Q: Which surface of the target does this minibinder cover? The target is TsaE, a tRNA threonylcarbamoyladenosine biosynthesis protein from Chloroflexota.

Target: MKTSFVSHSPAETREFGRKLGALLRPGSLLCLQGDLGAGKTTLTQGVAAGWGSADPVSSPTFVMVNLYRAADGTPLYHMDAYRIENLREAAELGLDEMLAEGALIVEWPERIAALLPASRLWLTMEHLGETERKITVNAE

Starting binder: MTIEELEEYIKKKMEEALKNGDISSYRQYRAAFEELLEIKKKGISEESKKEIDEIINELREKYDEDMRILLIGVILIFPVMNLDAEERERERR

Co-folded model of the target and the binder:
């Protein structure tokens, strides 16, 4: 199953993210696959807002995992697998614990796909032009 | 499942979640319901209605209930976002 949307601005990407974030709950896994510049951080800004967090959103590439809390304290974890060198390293991050407590966003999910539960929402993001991004939902 | 049948389905799930005190599920169902209301307000083509119907039937056969509700909500986002983009484009012309 595939569904897609073409965003024409960061604001549209954030609004899609906001709607998506409102649908997440503890245990939800959101996988964001796409190259640099595909809009993953912009989408995550929207997702955090829809989750109900006022926390600032930034790329977790170097720190590996960021945390954004809703008003009730429920965590939205934001992980970047780009720098993960092997699955043992990824397994030590405690993915099961994060999903038990809240929702989890994974950037570069293909790098750790073997560790990810099958129950997940997988988005592919493509850079189509200076302002255009294509967002596709894959039910895998 | 038609748009009207989907509306009744989501309403039932919201009522069940409230009765059971399941706040997380209630919020999720309500978010999906809000997208459905946007679709009804703005209107969508018969082709889009048919596509949604086919996708929803596919989800019912393939996924457990938790995943189904999430995917239903996500599927409903796309026609709303695409209609808004088309309206914005017309206004620029």
């Amino acid at each position: 199953m595939k569904t897609s949307f073409v965003s024409h601005s960061p604001a549209e990407t954030r609004e899609f993210g906001r709607k998506l974030g409102a649908l997440l709950r503890p245990g939800s896994l959101l996988c964001l696959q796409g190259d640099l510049g595909a809009g993953k951080t912009t989408l995550t800004q929207g997702v955090a807002a829809g989750w109900g967090s006022a926390d600032p959103v930034s790329s977790p590439t170097f720190v590996m995992v960021n945390l954004y809390r809703a008003a009730d304290g429920t965590p939205l974890y934001h992980m970047d697998a780009y720098r993960i060198e092997n699955l043992r390293e990824a397994a030590e991050l405690g993915l099961d614990e994060m999903l038990a407590e809240g929702a989890l966003i994974v950037e570069w999910p293909e790098r750790i796909a073997a560790l990810l539960p099958a129950s997940r929402l997988w988005l592919t993001m493509e850079h189509l032009g200076e302002t255009e991004r294509k967002i596709t939902v894959n039910a895998e | 499942m038609t748009i009207e049948e989907l509306e009744e389905y989501i309403k039932k799930k919201m009522e069940e979640a409230l009765k059971n005190g399941d706040i997380s599920s209630y919020r999720q169902y309500r978010a999906a319901f809000e997208e459905l209301l946007e679709i009804k307000k703005k209107g969508i083509s018969e082709e889009s209605k048919k596509e949604i119907d086919e996708i929803i039937n596919e989800l019912r056969e393939k996924y457990d209930e938790d995943m189904r509700i999430l995917l239903i909500g996500v599927i409903l986002i796309f026609p709303v976002m695409n209609l808004d983009a088309e309206e914005r484009e017309r206004e620029r012309r």

A: It covers a largely hydrophobic patch where a helix meets several strands, bordered by charged residues and loops. All structures and binding effects here are computed, not measured. Each mutant alters the template, meaning the best binder so far.

Q: Tell me if changing phenylalanine 78 to tyrosine compromises binding.

A: No, predicted binding is intact. Either ring, on the binder's fourth helix, lies against target Thr3, Ser4, Phe5, Phe16 and Val137. The hydroxyl adds hydrogen bonds to the target backbone at Ile135 and Val137, but without a net gain, so the template stays.

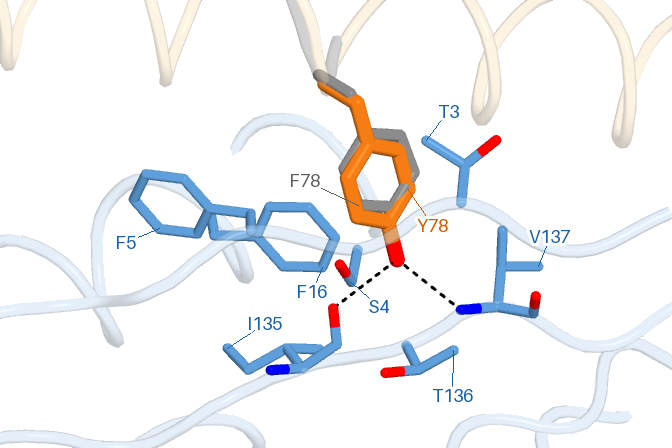
Phenylalanine 78 to tyrosine beside target Phe5, Ile135 and Val137, with the old side chain gray, the new orange and target residues blue. The close-ups each come from a single predicted structure, whose polar contacts are dashed; the description keeps to bonds found in a majority of the models.

Q: Would changing alanine 31 to glutamate and isoleucine 77 to tyrosine damage the interface?

A: Yes, predicted binding suffers greatly. Binder Ala31 and Ile77 meet the target helix around Leu23, and the mutant cannot be placed reliably. A charge or a bulky ring may fit poorly there, but their effects cannot be separated.

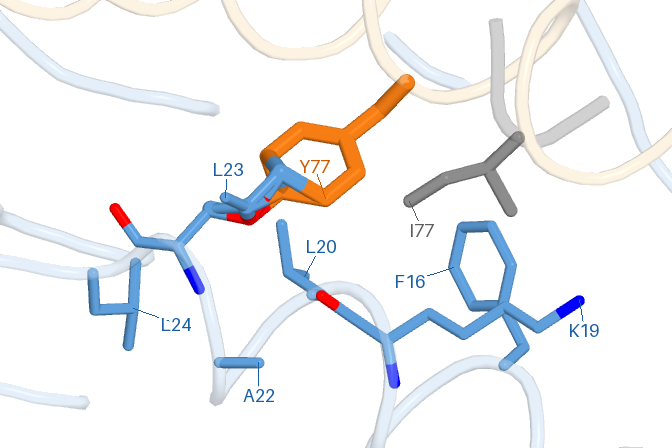
Isoleucine 77 to tyrosine, with target Phe16, Lys19 and Leu23.

Q: Does affinity improve with phenylalanine 78 to isoleucine and methionine 81 to phenylalanine?

A: No, computed affinity is steady. Binder Ile78 reaches only target Thr3 and Phe5, while Phe81 keeps methionine's contacts with target Phe5, Glu15, Phe16 and Lys19. Both positions seem to accept other hydrophobic shapes.

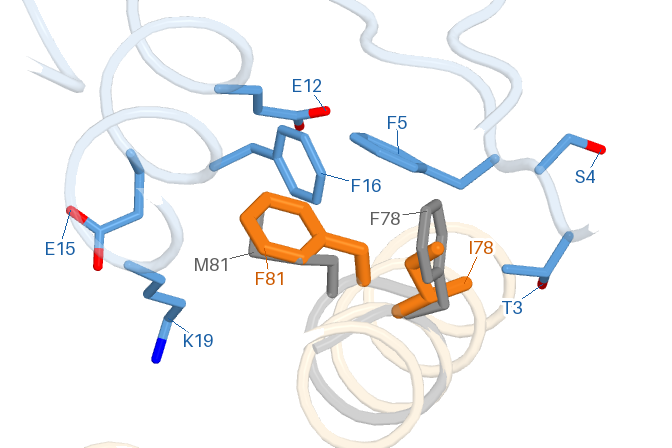
Phenylalanine 78 to isoleucine and methionine 81 to phenylalanine, with target Phe5 and Phe16.

Q: Is binding better after valine 74 to tryptophan and isoleucine 77 to threonine, or not?

A: It's predicted to be far worse. Binder Val74 rests against target Leu121 and Val137, and Ile77 against the target helix. No dependable arrangement emerges for the mutant, perhaps because tryptophan crowds the strands or threonine offers too little hydrophobic surface.

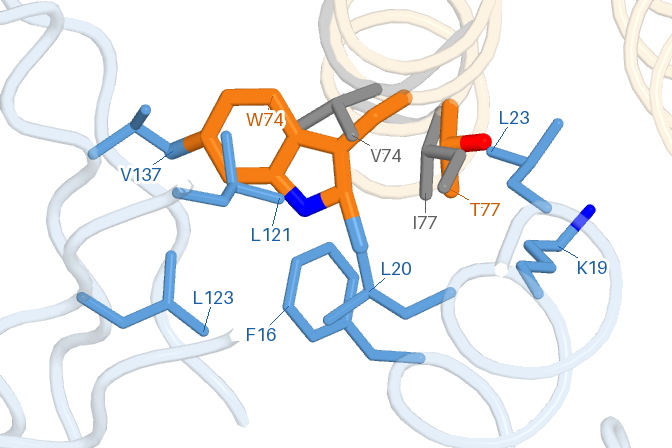
Valine 74 to tryptophan and isoleucine 77 to threonine, with target Phe16, Leu121 and Val137.

Q: State whether arginine 88 to histidine is favourable or unfavourable.

A: Neither; it looks neutral in the model. The shorter histidine loses arginine's salt bridge to target Glu12, suggesting that this pairing is dispensable. A new one between binder Glu38 and target Lys19 may compensate.

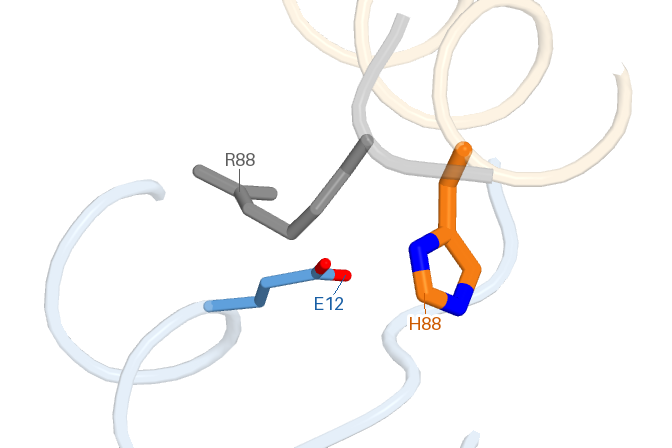
Arginine 88 to histidine, with target Glu12.

Q: Is binding worse or better with isoleucine 77 to glutamine and phenylalanine 78 to tryptophan?

A: Much worse, by prediction. Both original side chains touch target Phe16, and the mutant's placement is uncertain. A polar amide on that oily surface could be costly, as could the larger ring.

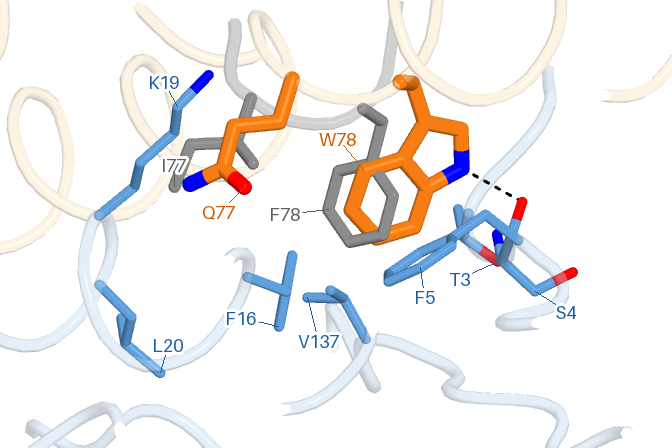
Isoleucine 77 to glutamine and phenylalanine 78 to tryptophan, with target Phe5 and Phe16.

Q: Tell me if leucine 70 to tyrosine with isoleucine 77 to tyrosine compromises binding.

A: Yes, modelled binding is severely compromised. Both aliphatic residues touch target Leu23, and with two tyrosines there is no trustworthy complex. Every steep loss so far replaces binder Ile77, which implicates it, though never in isolation.

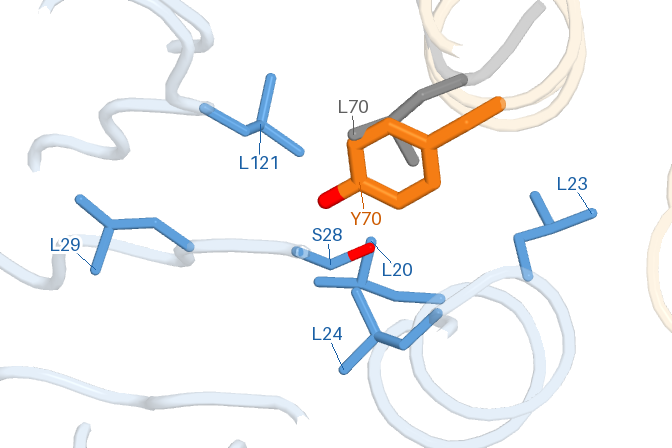
Leucine 70 to tyrosine, with target Leu23, Leu24 and Leu121.

Q: Would serine 24 to phenylalanine with asparagine 82 to glutamine damage the interface?

A: No, it is expected to benefit binding, and this mutant becomes the template. On the binder's second helix, Ser24 only grazes target Arg25 and Pro26, whereas Phe24 lies against both. Binder residue 82 remains marginal, near target Phe5. The ring covering that loop is a plausible cause, but neither change is tested alone.

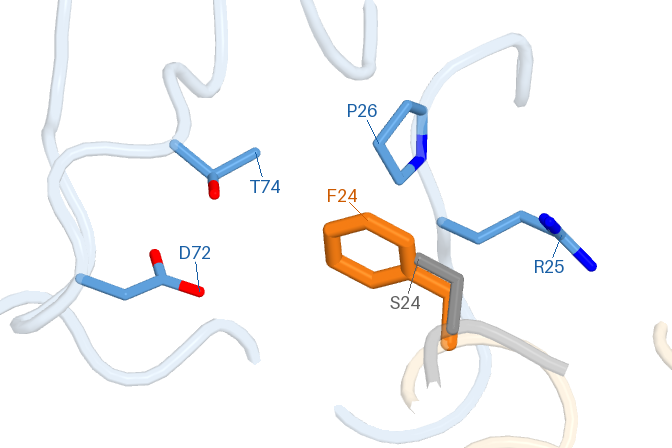
Serine 24 to phenylalanine, with target Arg25 and Pro26.

Q: Does alanine 32 to arginine improve affinity?

A: No, predicted affinity drops. Either side chain just brushes target Leu23, so the local contacts don't explain it. The cost may be indirect: binder Phe24, Ser25 and Arg27 lose contacts with target Pro26, Arg25 and Asp72, respectively.

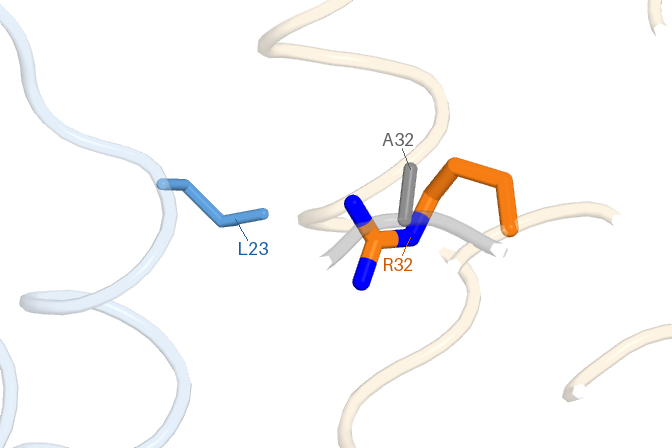
Alanine 32 to arginine, with target Leu23.

Q: Is binding better after glycine 73 to methionine, or not?

A: It's computed to be far worse. Methionine presses against target Leu23, which glycine hardly reaches, while binder Ala31 loses its contact with that leucine. Glycine may leave room that the helices need to sit closely together.

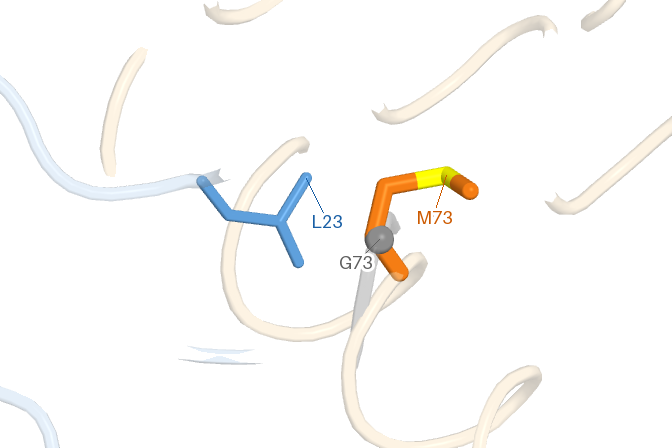
Glycine 73 to methionine, with target Leu23.

Q: State whether phenylalanine 78 to valine is favourable or unfavourable.

A: Favourable, by prediction, and Val78 joins the template. Of the ring's broad contacts, valine keeps only target Phe5, so local packing doesn't explain the gain. Elsewhere, binder Glu58 and Tyr63 gain hydrogen bonds to the backbone of target Met1. Perhaps the small side chain lets the binder settle differently.

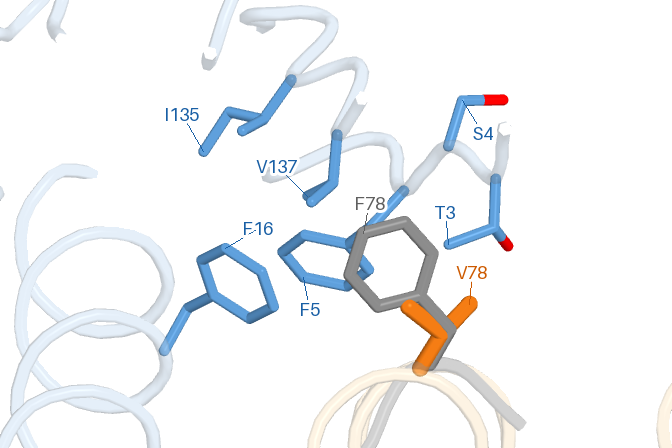
Phenylalanine 78 to valine, with target Phe5, Phe16 and Val137.

Q: Is binding worse or better with leucine 71 to tyrosine and isoleucine 77 to tryptophan?

A: Far worse in the model. Binder Leu71 contacts target Met1 and Ala139, while Ile77 nestles among target Phe16, Lys19, Leu20 and Leu23. The mutant has no convincing placement, possibly because one or both rings are too large.

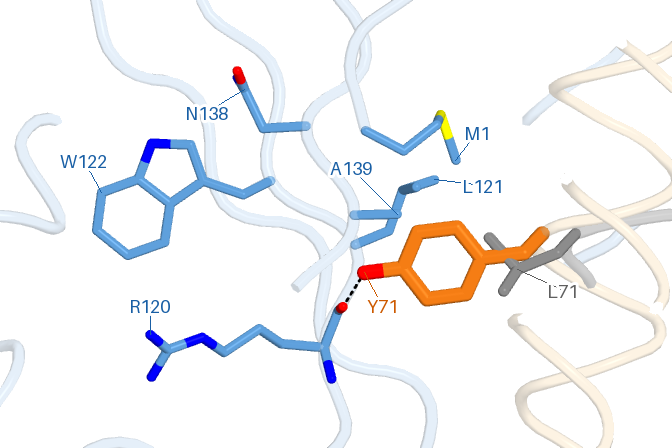
Leucine 71 to tyrosine, with target Met1 and Ala139.

Q: Tell me if tyrosine 63 to leucine with leucine 71 to lysine compromises binding.

A: Yes, predicted binding is badly compromised. Tyr63, in a binder loop, hydrogen bonds to the target backbone at Met1, Ala139 and Glu140; leucine merely skims Glu140. Binder Lys71 keeps the Ala139 contact and adds backbone hydrogen bonds, but these may not repay the lost tyrosine or the cost of partly burying a charge.

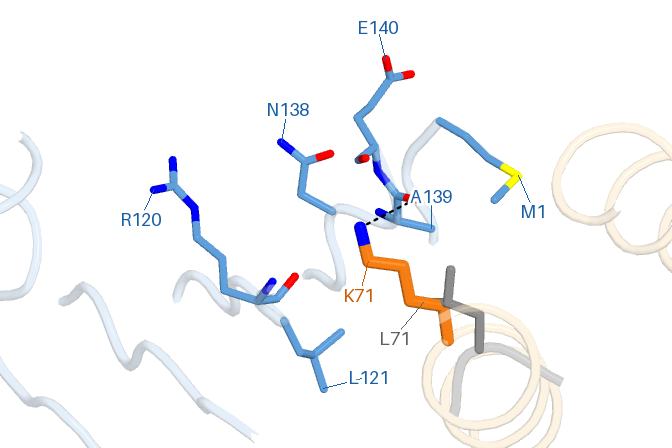
Leucine 71 to lysine, with target Arg120, Ala139 and Glu140.

Q: Would aspartate 66 to alanine damage the interface?

A: Yes, binding is expected to suffer. In this template, neither side chain makes much contact with target Arg25. Aspartate does form a salt bridge with it in the starting design, so alanine may remove a longer-range attraction.

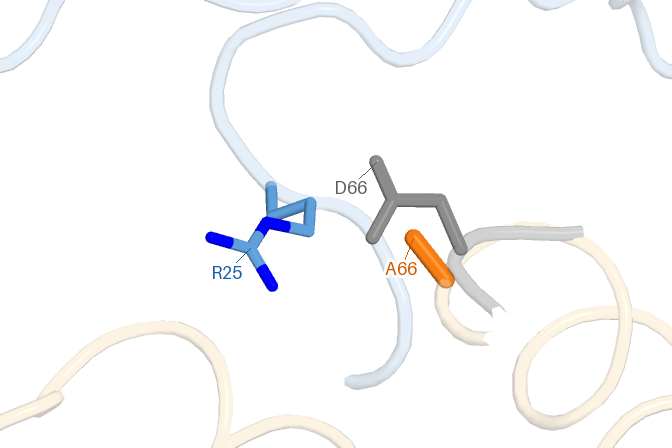
Aspartate 66 to alanine, with target Arg25.

Q: Does affinity improve with glutamine 28 to alanine and leucine 70 to phenylalanine?

A: No, modelled affinity drops. Alanine gives up glutamine's hydrogen bonds to target Arg25 and the Leu23 backbone. Binder Phe70 keeps target Leu23 and Leu121 and also reaches Leu24. The lost bonds may outweigh the added packing, though the changes aren't separated.

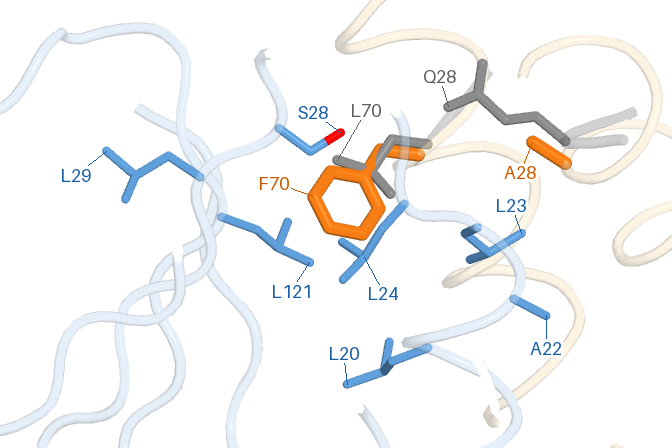
Glutamine 28 to alanine and leucine 70 to phenylalanine, with target Leu23, Leu24 and Leu121.

Q: Is binding better after aspartate 64 to glutamine and valine 80 to tryptophan, or not?

A: It's predicted to be much worse. Binder residue 64 loses a faint contact with target Ser119. Tryptophan leans on target Lys19, which valine scarcely meets, while binder Ile77 loses target Leu23. The ring may displace the helix, but these modest shifts don't clearly explain so large a loss.

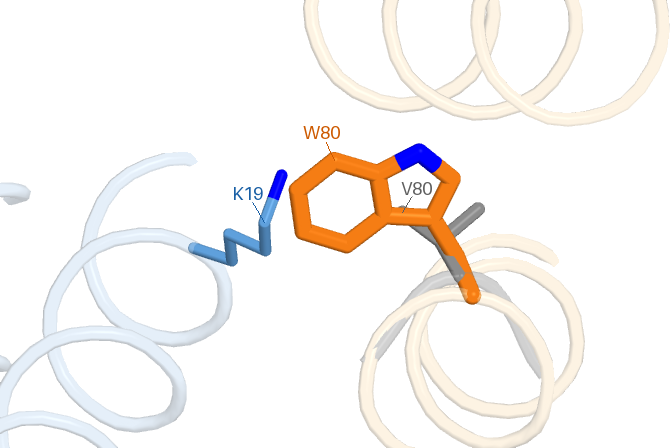
Valine 80 to tryptophan, with target Lys19.

Q: Which design is best overall?

A: The template carrying serine 24 to phenylalanine, phenylalanine 78 to valine and asparagine 82 to glutamine. It is predicted to bind far better than the start, with a confidently modelled interface.

Its sequence: MTIEELEEYIKKKMEEALKNGDIFSYRQYRAAFEELLEIKKKGISEESKKEIDEIINELREKYDEDMRILLIGVILIVPVMQLDAEERERERR

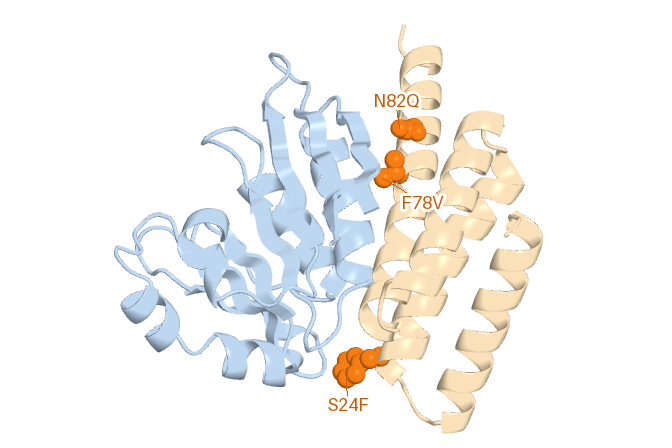
The final complex, with the target pale blue, the binder pale orange and side chains differing from the start as orange spheres.

Q: What does this target want from a binder?

A: The predictions favor a hydrophobic face on the binder's fourth helix, made of Leu70, Leu71, Val74, Ile77 and Met81, with room left at Gly73. Valine does best at 78, although larger residues can be tolerated. Around that face, they favor Phe24 over the target's Arg25 and Pro26, hydrogen bonds from binder Gln28 and Tyr63, and a negative charge at 66. Binder Arg88 appears replaceable.

They disfavor arginine at 32, methionine at 73, and the mutants with tryptophan at 74 or 80 or lysine at 71. Every polar or aromatic replacement of Ile77 also fares very poorly. Each comes with a second change, however, so keeping isoleucine there is an inference from a repeated pattern.